Shaping a Minibinder Against a Phage Dihydrofolate Reductase

The surface covered by the binder is a hydrophobic pocket, bordered by flexible-looking loops and by a helix bearing both acidic and basic side chains. It belongs to a dihydrofolate reductase from an unclassified Caudoviricetes phage. All structures and binding changes described here come from computer prediction, and none has been measured at the bench.

The target sequence is: MTKALFSAIWAQTAAGGMGIDNTLPWPHSPADMEWFRKHTMGKPIVMGHNTYKSLGVHQLNGRLNVVISKTQPVGAEHLNTYNGHETNEGLYWVESVERFLETVPSAWDTKEIMIIGGPKTYVEFKEVIERVYTTTFMGEFEAEIGLCSQTDAEEAFHTVYYDEFSSKEVVFRILERIDPSDELDIEVWKFND

The 63-residue binder starts as: MYEEKTEIVDYKDYEGNDKTFTFRYYIDENGDIQILEPTSDGEKASLMLQFYFYDYLKDNKRF

Predicted complex (target, then binder):
């Protein structure tokens, strides 16, 4: 069992939407770019296969990249070869979330591991997530895929940071798990699926 | 009246294909760069690619 802190970071509409027509429901947000950079730089980041494909370049620099995928990404090494040495750079992969949790290097016991998407990947990690960083776009935006909670997250997670940006059009939050026995109660939704 | 500017960055994707990333921006009254909707080869850039090129701007250019 790793001692690392598992955090998720995501952006959403007020209704939890994350995508429409294979793109974002909201317009480009430099504030969200800065929020993401601030909270992921220098940390291990973990993403699903489709999120990695959407990146389109080898890796996000300044961070150790891990891809959850049944197929090896070009130029990636398996996570079990990580030697704990070198920079905050590198592209790694593992076959599944279960394998990732078995393979997490002990060198990461003092680190915050950032799960960066997509919706299915957040759900697959929900039992271990202790902290969530959210960006919420408060406008009326349509979405076809996203996350929803089966229960009120305030019973299991409490807001420890709150910031309203651009006259409440963008809200940043950090939520933390209240009790070790609690878990993030999320599932993926898709419109017309 | 803010003058809109364009930055075009050539890059290779992970398959080795030549691509371009384009963002438009202006400098506001406080001297801050305000980035407008970026594109890759004329289409809206994915969120992940937007993160990548935001890092590029922060690390290499300051307009």
């Amino acid at each position: 069992m790793t001692k690392a802190l598992f955090s998720a970071i995501w952006a959403q509409t007020a209704a939890g939407g994350m995508g429409i027509d294979n793109t974002l429901p909201w317009p480009h947000s430099p504030a969200d770019m800065e929020w993401f950079r601030k909270h992921t730089m220098g940390k291990p980041i973990v993403m699903g296969h489709n999120t990695y494909k959407s990146l389109g370049v080898h890796q996000l620099n300044g961070r150790l990249n891990v891809v959850i995928s049944k197929t090896q990404p070009v130029g990636a090494e398996h996570l079990n070869t990580y030697n704990g040495h070198e920079t905050n750079e590198g592209l790694y992969w593992v076959e599944s979330v279960e394998r990732f949790l078995e393979t997490v290097p002990s060198a990461w016991d003092t680190k915050e591991i950032m799960i960066i998407g997509g919706p299915k990947t957040y759900v697959e990690f929900k039992e271990v997530i202790e902290r969530v960083y959210t960006t919420t776009f408060m406008g009326e935006f349509e979405a076809e895929i996203g996350l929803c909670s089966q229960t009120d997250a305030e019973e299991a997670f409490h807001t420890v940071y709150y910031d309203e940006f651009s006259s409440k059009e963008v809200v940043f939050r950090i939520l933390e798990r209240i009790d070790p026995s609690d878990e993030l109660d999320i599932e993926v939704w898709k419109f017309n699926d | 009246m803010y003058e809109e500017k364009t930055e075009i960055v050539d890059y290779k994707d992970y398959e080795g294909n030549d691509k371009t990333f384009t963002f438009r921006y202006y400098i506001d009254e406080n001297g801050d760069i305000q980035i407008l909707e970026p594109t890759s080869d004329g289409e809206k850039a994915s969120l992940m690619l937007q993160f990548y090129f935001y890092d590029y701007l922060k690390d290499n250019k300051r307009f």

The binder's helix supplies much of the interface. Its M48, F51 and Y52 meet largely nonpolar surface, while Y54, D55, K58 and D59 face the target's E34, R37 and R63. A binder strand passes target H28, and binder Y11 and Y14 rest against the target loop around V57. Each variant is compared with the parent sequence, meaning the best design so far. Replacements are always in the binder.

We begin with M48F. The methionine lies against target T51, L55, L60 and I116. After M48F, the predicted affinity for the target is lower. The ring keeps most of these neighbours and reaches target F36, but gives up L60. In this setting, a rigid ring may fit less easily than a flexible chain.

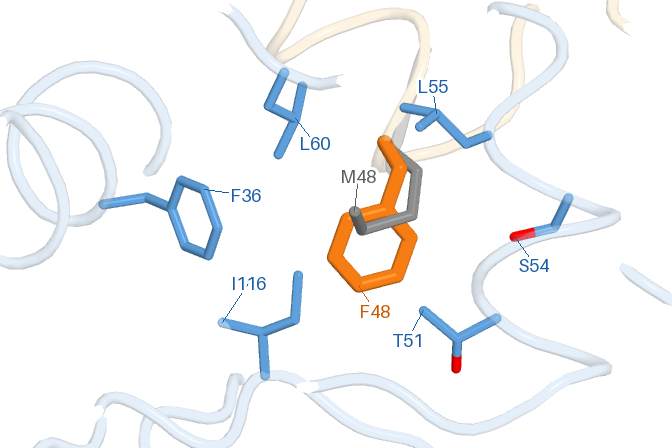
M48F among target F36, T51, L55, L60 and I116, with the old side chain gray, the new one orange and target residues blue. The close-ups each come from a single predicted structure, whose polar contacts are dashed; a bond that most other predictions lack is treated as absent in the text.

D55Q replaces an aspartate that forms salt bridges with target R37 and R63. Against the parent sequence, this variant loses on predicted affinity. Glutamine manages a hydrogen bond to R63, but the salt bridges go, and binder Y54 and K58 no longer lean on R37. A neutral amide is probably a poor substitute for negative charge between arginines.

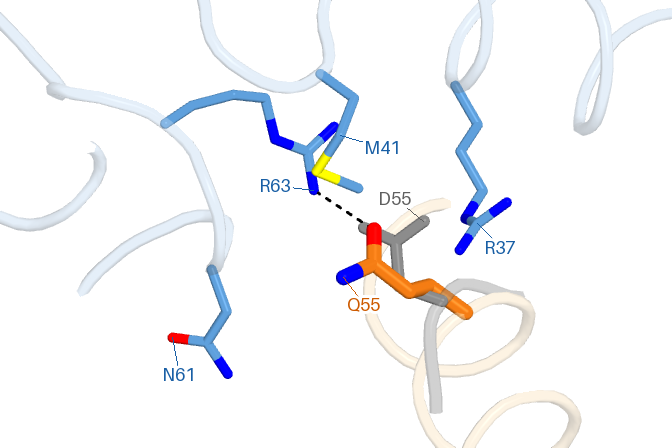
D55Q with target R37 and R63.

Y54Q changes a tyrosine that lies across target M33, E34 and R37 and hydrogen-bonds to E34. The computed verdict on binding is that it is greatly worsened. Glutamine holds only M33, touching it and bonding to its backbone, and contacts shift elsewhere too. The broad ring and its well-placed hydroxyl seem hard to replace.

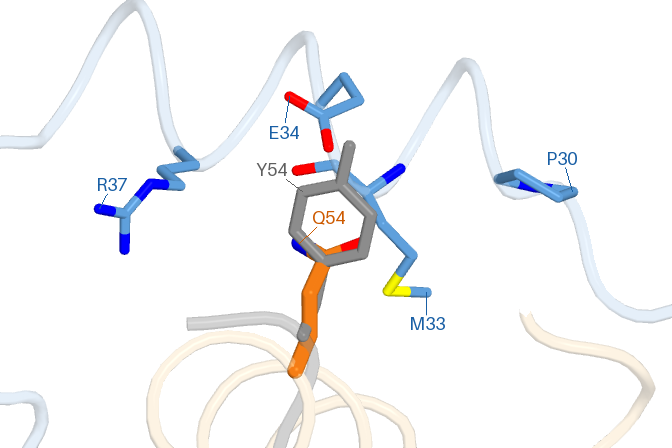
Y54Q beside target M33, E34 and R37.

Next comes I35E+E37L+K58A. Binder I35 grazes target H28 and P30, E37 bonds to the backbone of H28, and K58 pairs with target E34 while touching R37. Carrying these replacements, the binder is impaired in modelled binding. Its new E35 bonds to H28 and meets P30, but L37 keeps only a nonpolar contact with H28, and A58 cannot form a salt bridge. The lost polar links may outweigh the new one, although no single replacement can be blamed.

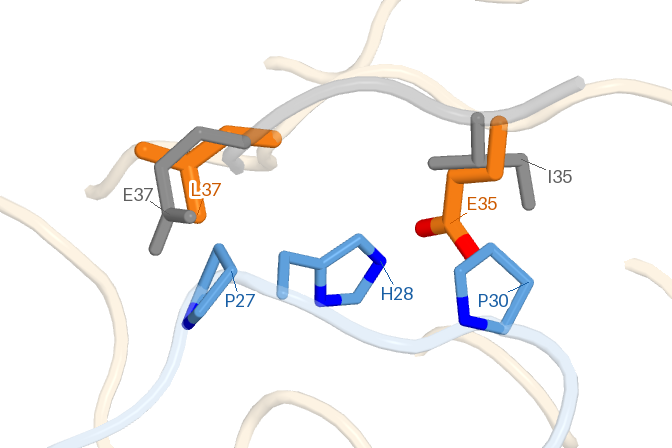
I35E+E37L near target P27, H28 and P30.

K58L alters that same lysine, the partner of target E34, on its own. Should the binder carry it, its affinity is expected to fall. Leucine still touches target R37, but the salt bridge is gone, and binder Y14 loses its backbone bond to target G56. As with alanine, the missing positive charge is a plausible cause.

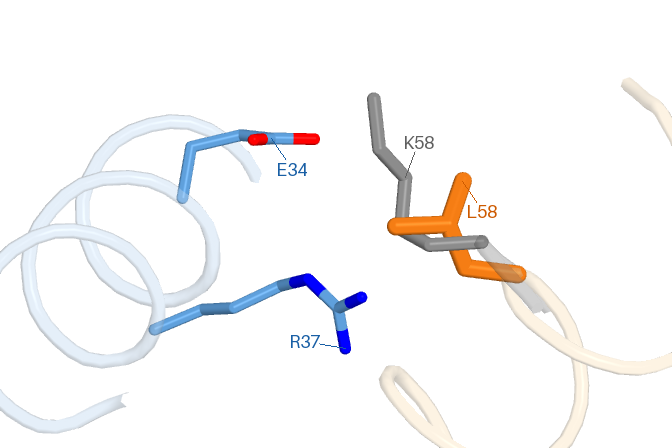
K58L with target E34 and R37.

Y54R puts arginine in place of the ring that covers target M33, E34 and R37. After this replacement, predicted affinity is far lower. No reliable bound arrangement emerges, so there are no new contacts to interpret. Arginine could in principle pair with E34, yet both it and glutamine fare badly, suggesting that the position depends on the tyrosine's shape.

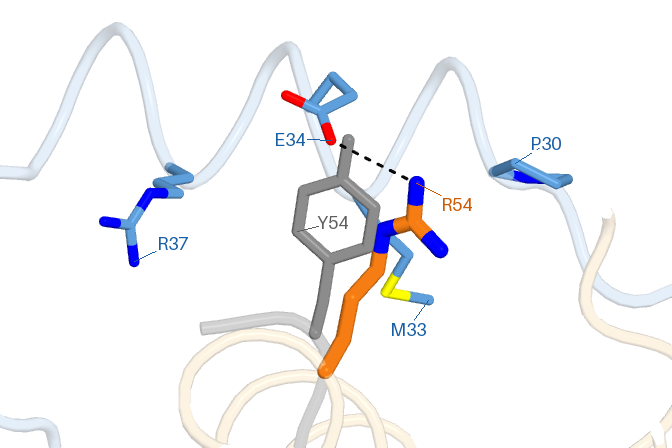
Y54R with target P30, M33, E34 and R37.

Y52M replaces a tyrosine resting on target V57 and L60. This variant loses to the parent sequence on computed affinity. Methionine keeps L60 and finds target L55 and H58, but V57 loses touch with binder positions 11, 14 and 52. The tyrosine may help hold this target loop where the rest of the binder can grip it.

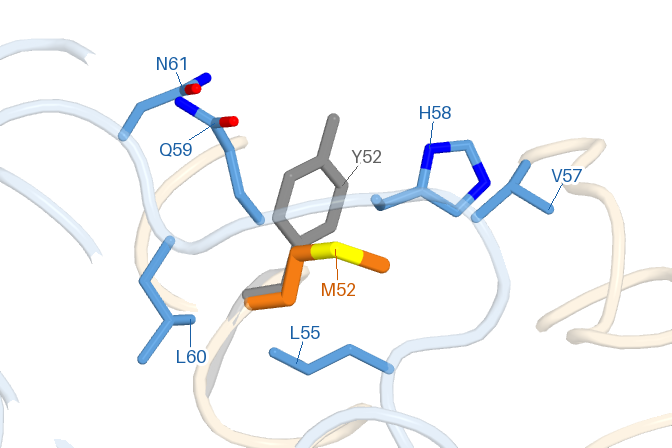
Y52M among target L55, V57, H58 and L60.

Consider I35R+K44L+M48Q. Binder I35 lies at the edge of target H28 and P30, K44 bonds to the backbone of target L24 and W26, and M48 occupies the pocket. The predicted verdict is worsened binding. Arginine spreads over target H28, S29, P30 and M33, but leucine trades the lysine's bonds for contact with target T23. Glutamine bonds to target S54 and leaves L60 and I116. Lost hydrogen bonds and a polar group in a greasy pocket could both contribute.

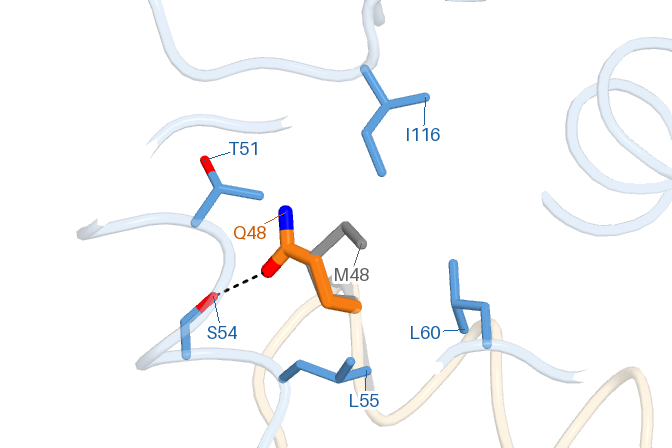
M48Q with target T51, S54, L55, L60 and I116.

M48L+F51S+Y52V changes the pocket methionine, the phenylalanine against target M33 and F36, and the tyrosine against target V57 and L60. With these replacements, modelled binding is severely impaired. The prediction cannot place the binder with confidence. Removing neighbouring aromatic rings probably strips away much of the hydrophobic contact, though the individual effects cannot be separated.

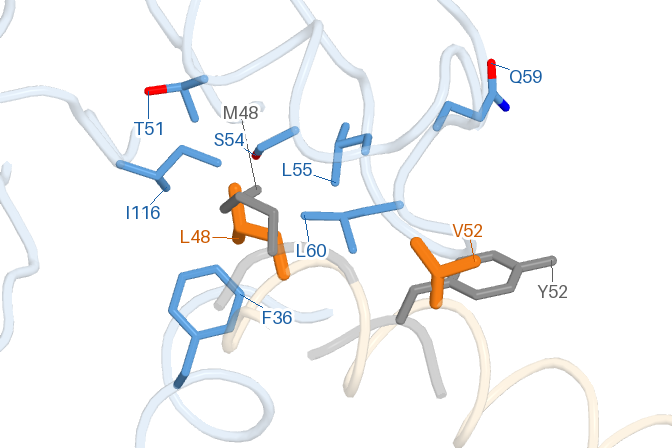
M48L+Y52V with target F36, T51, L55, L60 and I116.

In E37H+Y52W+D59Q, the original residues bond to the backbone of target H28, cover target V57 and L60, and pair with target R37, respectively. Should the binder carry this set, its affinity is predicted to fall. Tryptophan preserves the tyrosine's contacts, whereas neither histidine nor glutamine has a lasting partner. The lost polar interactions are the likelier explanation, but tryptophan is not tested alone.

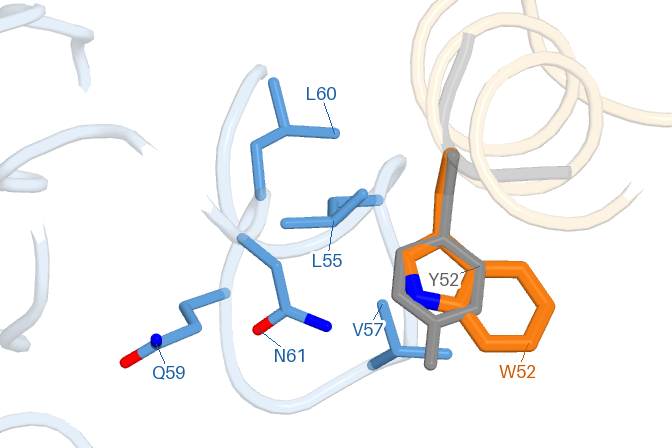
Y52W beside target L55, V57 and L60.

Now take K12R+E37D+L49V. Binder K12 only brushes target V57, E37 bonds to target H28, and L49 skims target S54, L55 and V57. After these replacements, computed affinity is much lower. R12 makes a backbone bond with target H58 and V49 settles on L55, while the shorter D37 has no stable contact and binder Y14 leaves V57. These modest changes do not readily explain so large a drop.

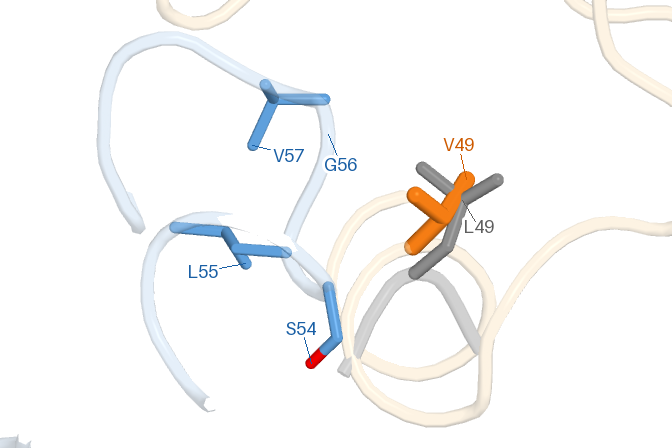
L49V with target S54, L55, G56 and V57.

M48F+Y52N+Y54L alters the pocket residue together with the tyrosines on target V57 and L60 and on target M33, E34 and R37. Against the parent sequence, this variant loses heavily on predicted affinity. It yields no dependable complex. The result fits the earlier signs that these tyrosines matter, without showing how much each replacement costs.

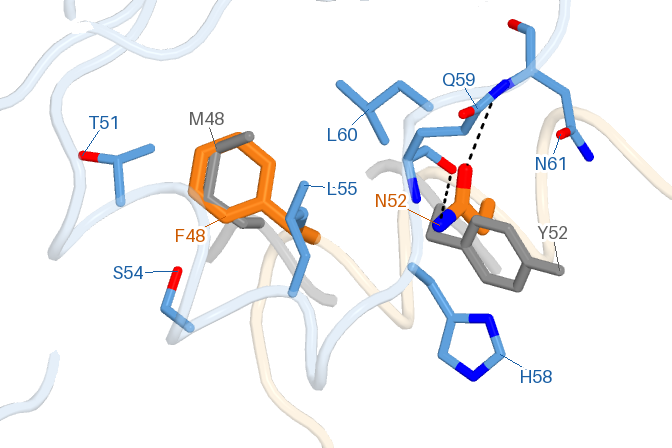
M48F+Y52N with target T51, L55, H58 and L60.

L49Y enlarges a side chain that only skims target S54, L55 and V57. The modelled verdict is that binding worsens. Tyrosine lies against S54, L55 and H58 and bonds to the backbone of L55. However, binder Y11 and Y14 let go of V57, and Y14 loses its bond to target G56. New local contacts apparently come at the expense of the existing hold on this loop.

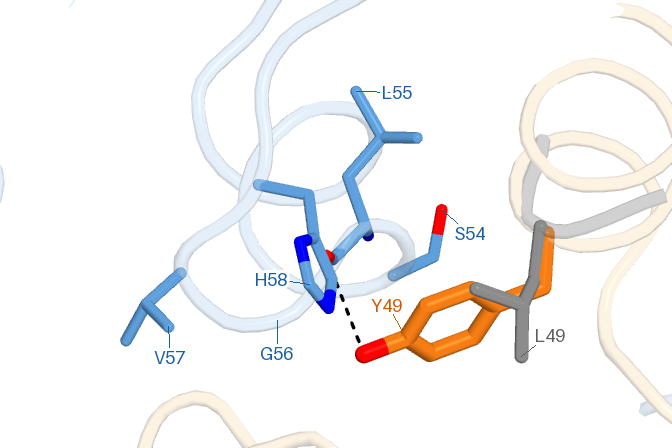
L49Y beside target S54, L55, V57 and H58.

I35S+M48F+F51Y changes the isoleucine near target H28 and P30, the methionine in the pocket, and the phenylalanine on target M33 and F36. Carrying these replacements, the binder is improved in predicted binding, and this variant becomes the parent sequence. Serine hydrogen-bonds to H28, and F48 again exchanges target L60 for F36. Y51 keeps the old ring's contacts and adds a hydrogen bond to target D32, a buried-looking acid being a natural partner for a hydroxyl. Since M48F alone fares worse, the gain presumably needs one or both of its companions. A replacement's value can depend on its surroundings.

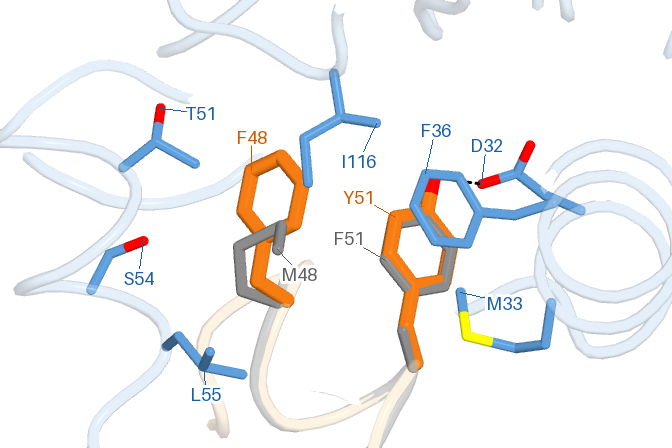
M48F+F51Y among target D32, M33, F36, T51, L55 and I116.

P38I, made on this new parent sequence, replaces a strand proline that touches target H28. Should the binder carry it, its affinity is expected to rise, and the replacement is kept. Isoleucine contacts both H28 and target M33, and binder S35 now also rests against H28. The branched side chain probably extends the hydrophobic patch, and it generally suits a strand better than proline does.

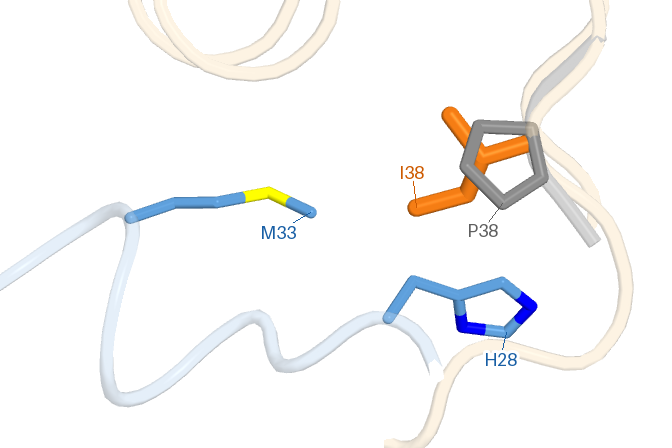
P38I with target H28 and M33.

The best design overall carries I35S+P38I+M48F+F51Y. Its modelled interface is confident, and its predicted binding is far better than that of the starting design.

Its sequence is: MYEEKTEIVDYKDYEGNDKTFTFRYYIDENGDIQSLEITSDGEKASLFLQYYFYDYLKDNKRF

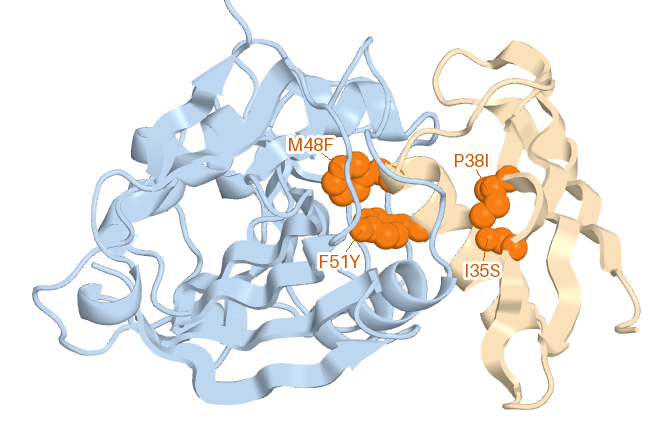
The final complex, with the target pale blue, the binder pale orange and side chains that differ from the start as orange spheres.

For this target, the predictions favor a hydrophobic helix face with well-matched polar groups around it. Binder position 48 suits a large nonpolar side chain near target L55 and I116, with phenylalanine favored only alongside S35 and Y51. The preferred design has tyrosine at 51 reaching target D32, at 52 covering target V57 and L60, and at 54 spanning target M33, E34 and R37. Position 54 is especially sensitive. On the binder's strand, isoleucine at 38 is favored against target H28 and M33, with serine at 35 bonding to H28.

The predictions also favor keeping binder D55 opposite target R37 and R63, and K58 opposite target E34. Binder E37, K44 and D59 are sensible to retain, although they are changed only in combinations. What to avoid is neutralizing the salt bridges, giving up the helix's aromatic rings, or adding bulk at position 49 that disturbs the hold of binder Y11 and Y14 on the target's V57 loop.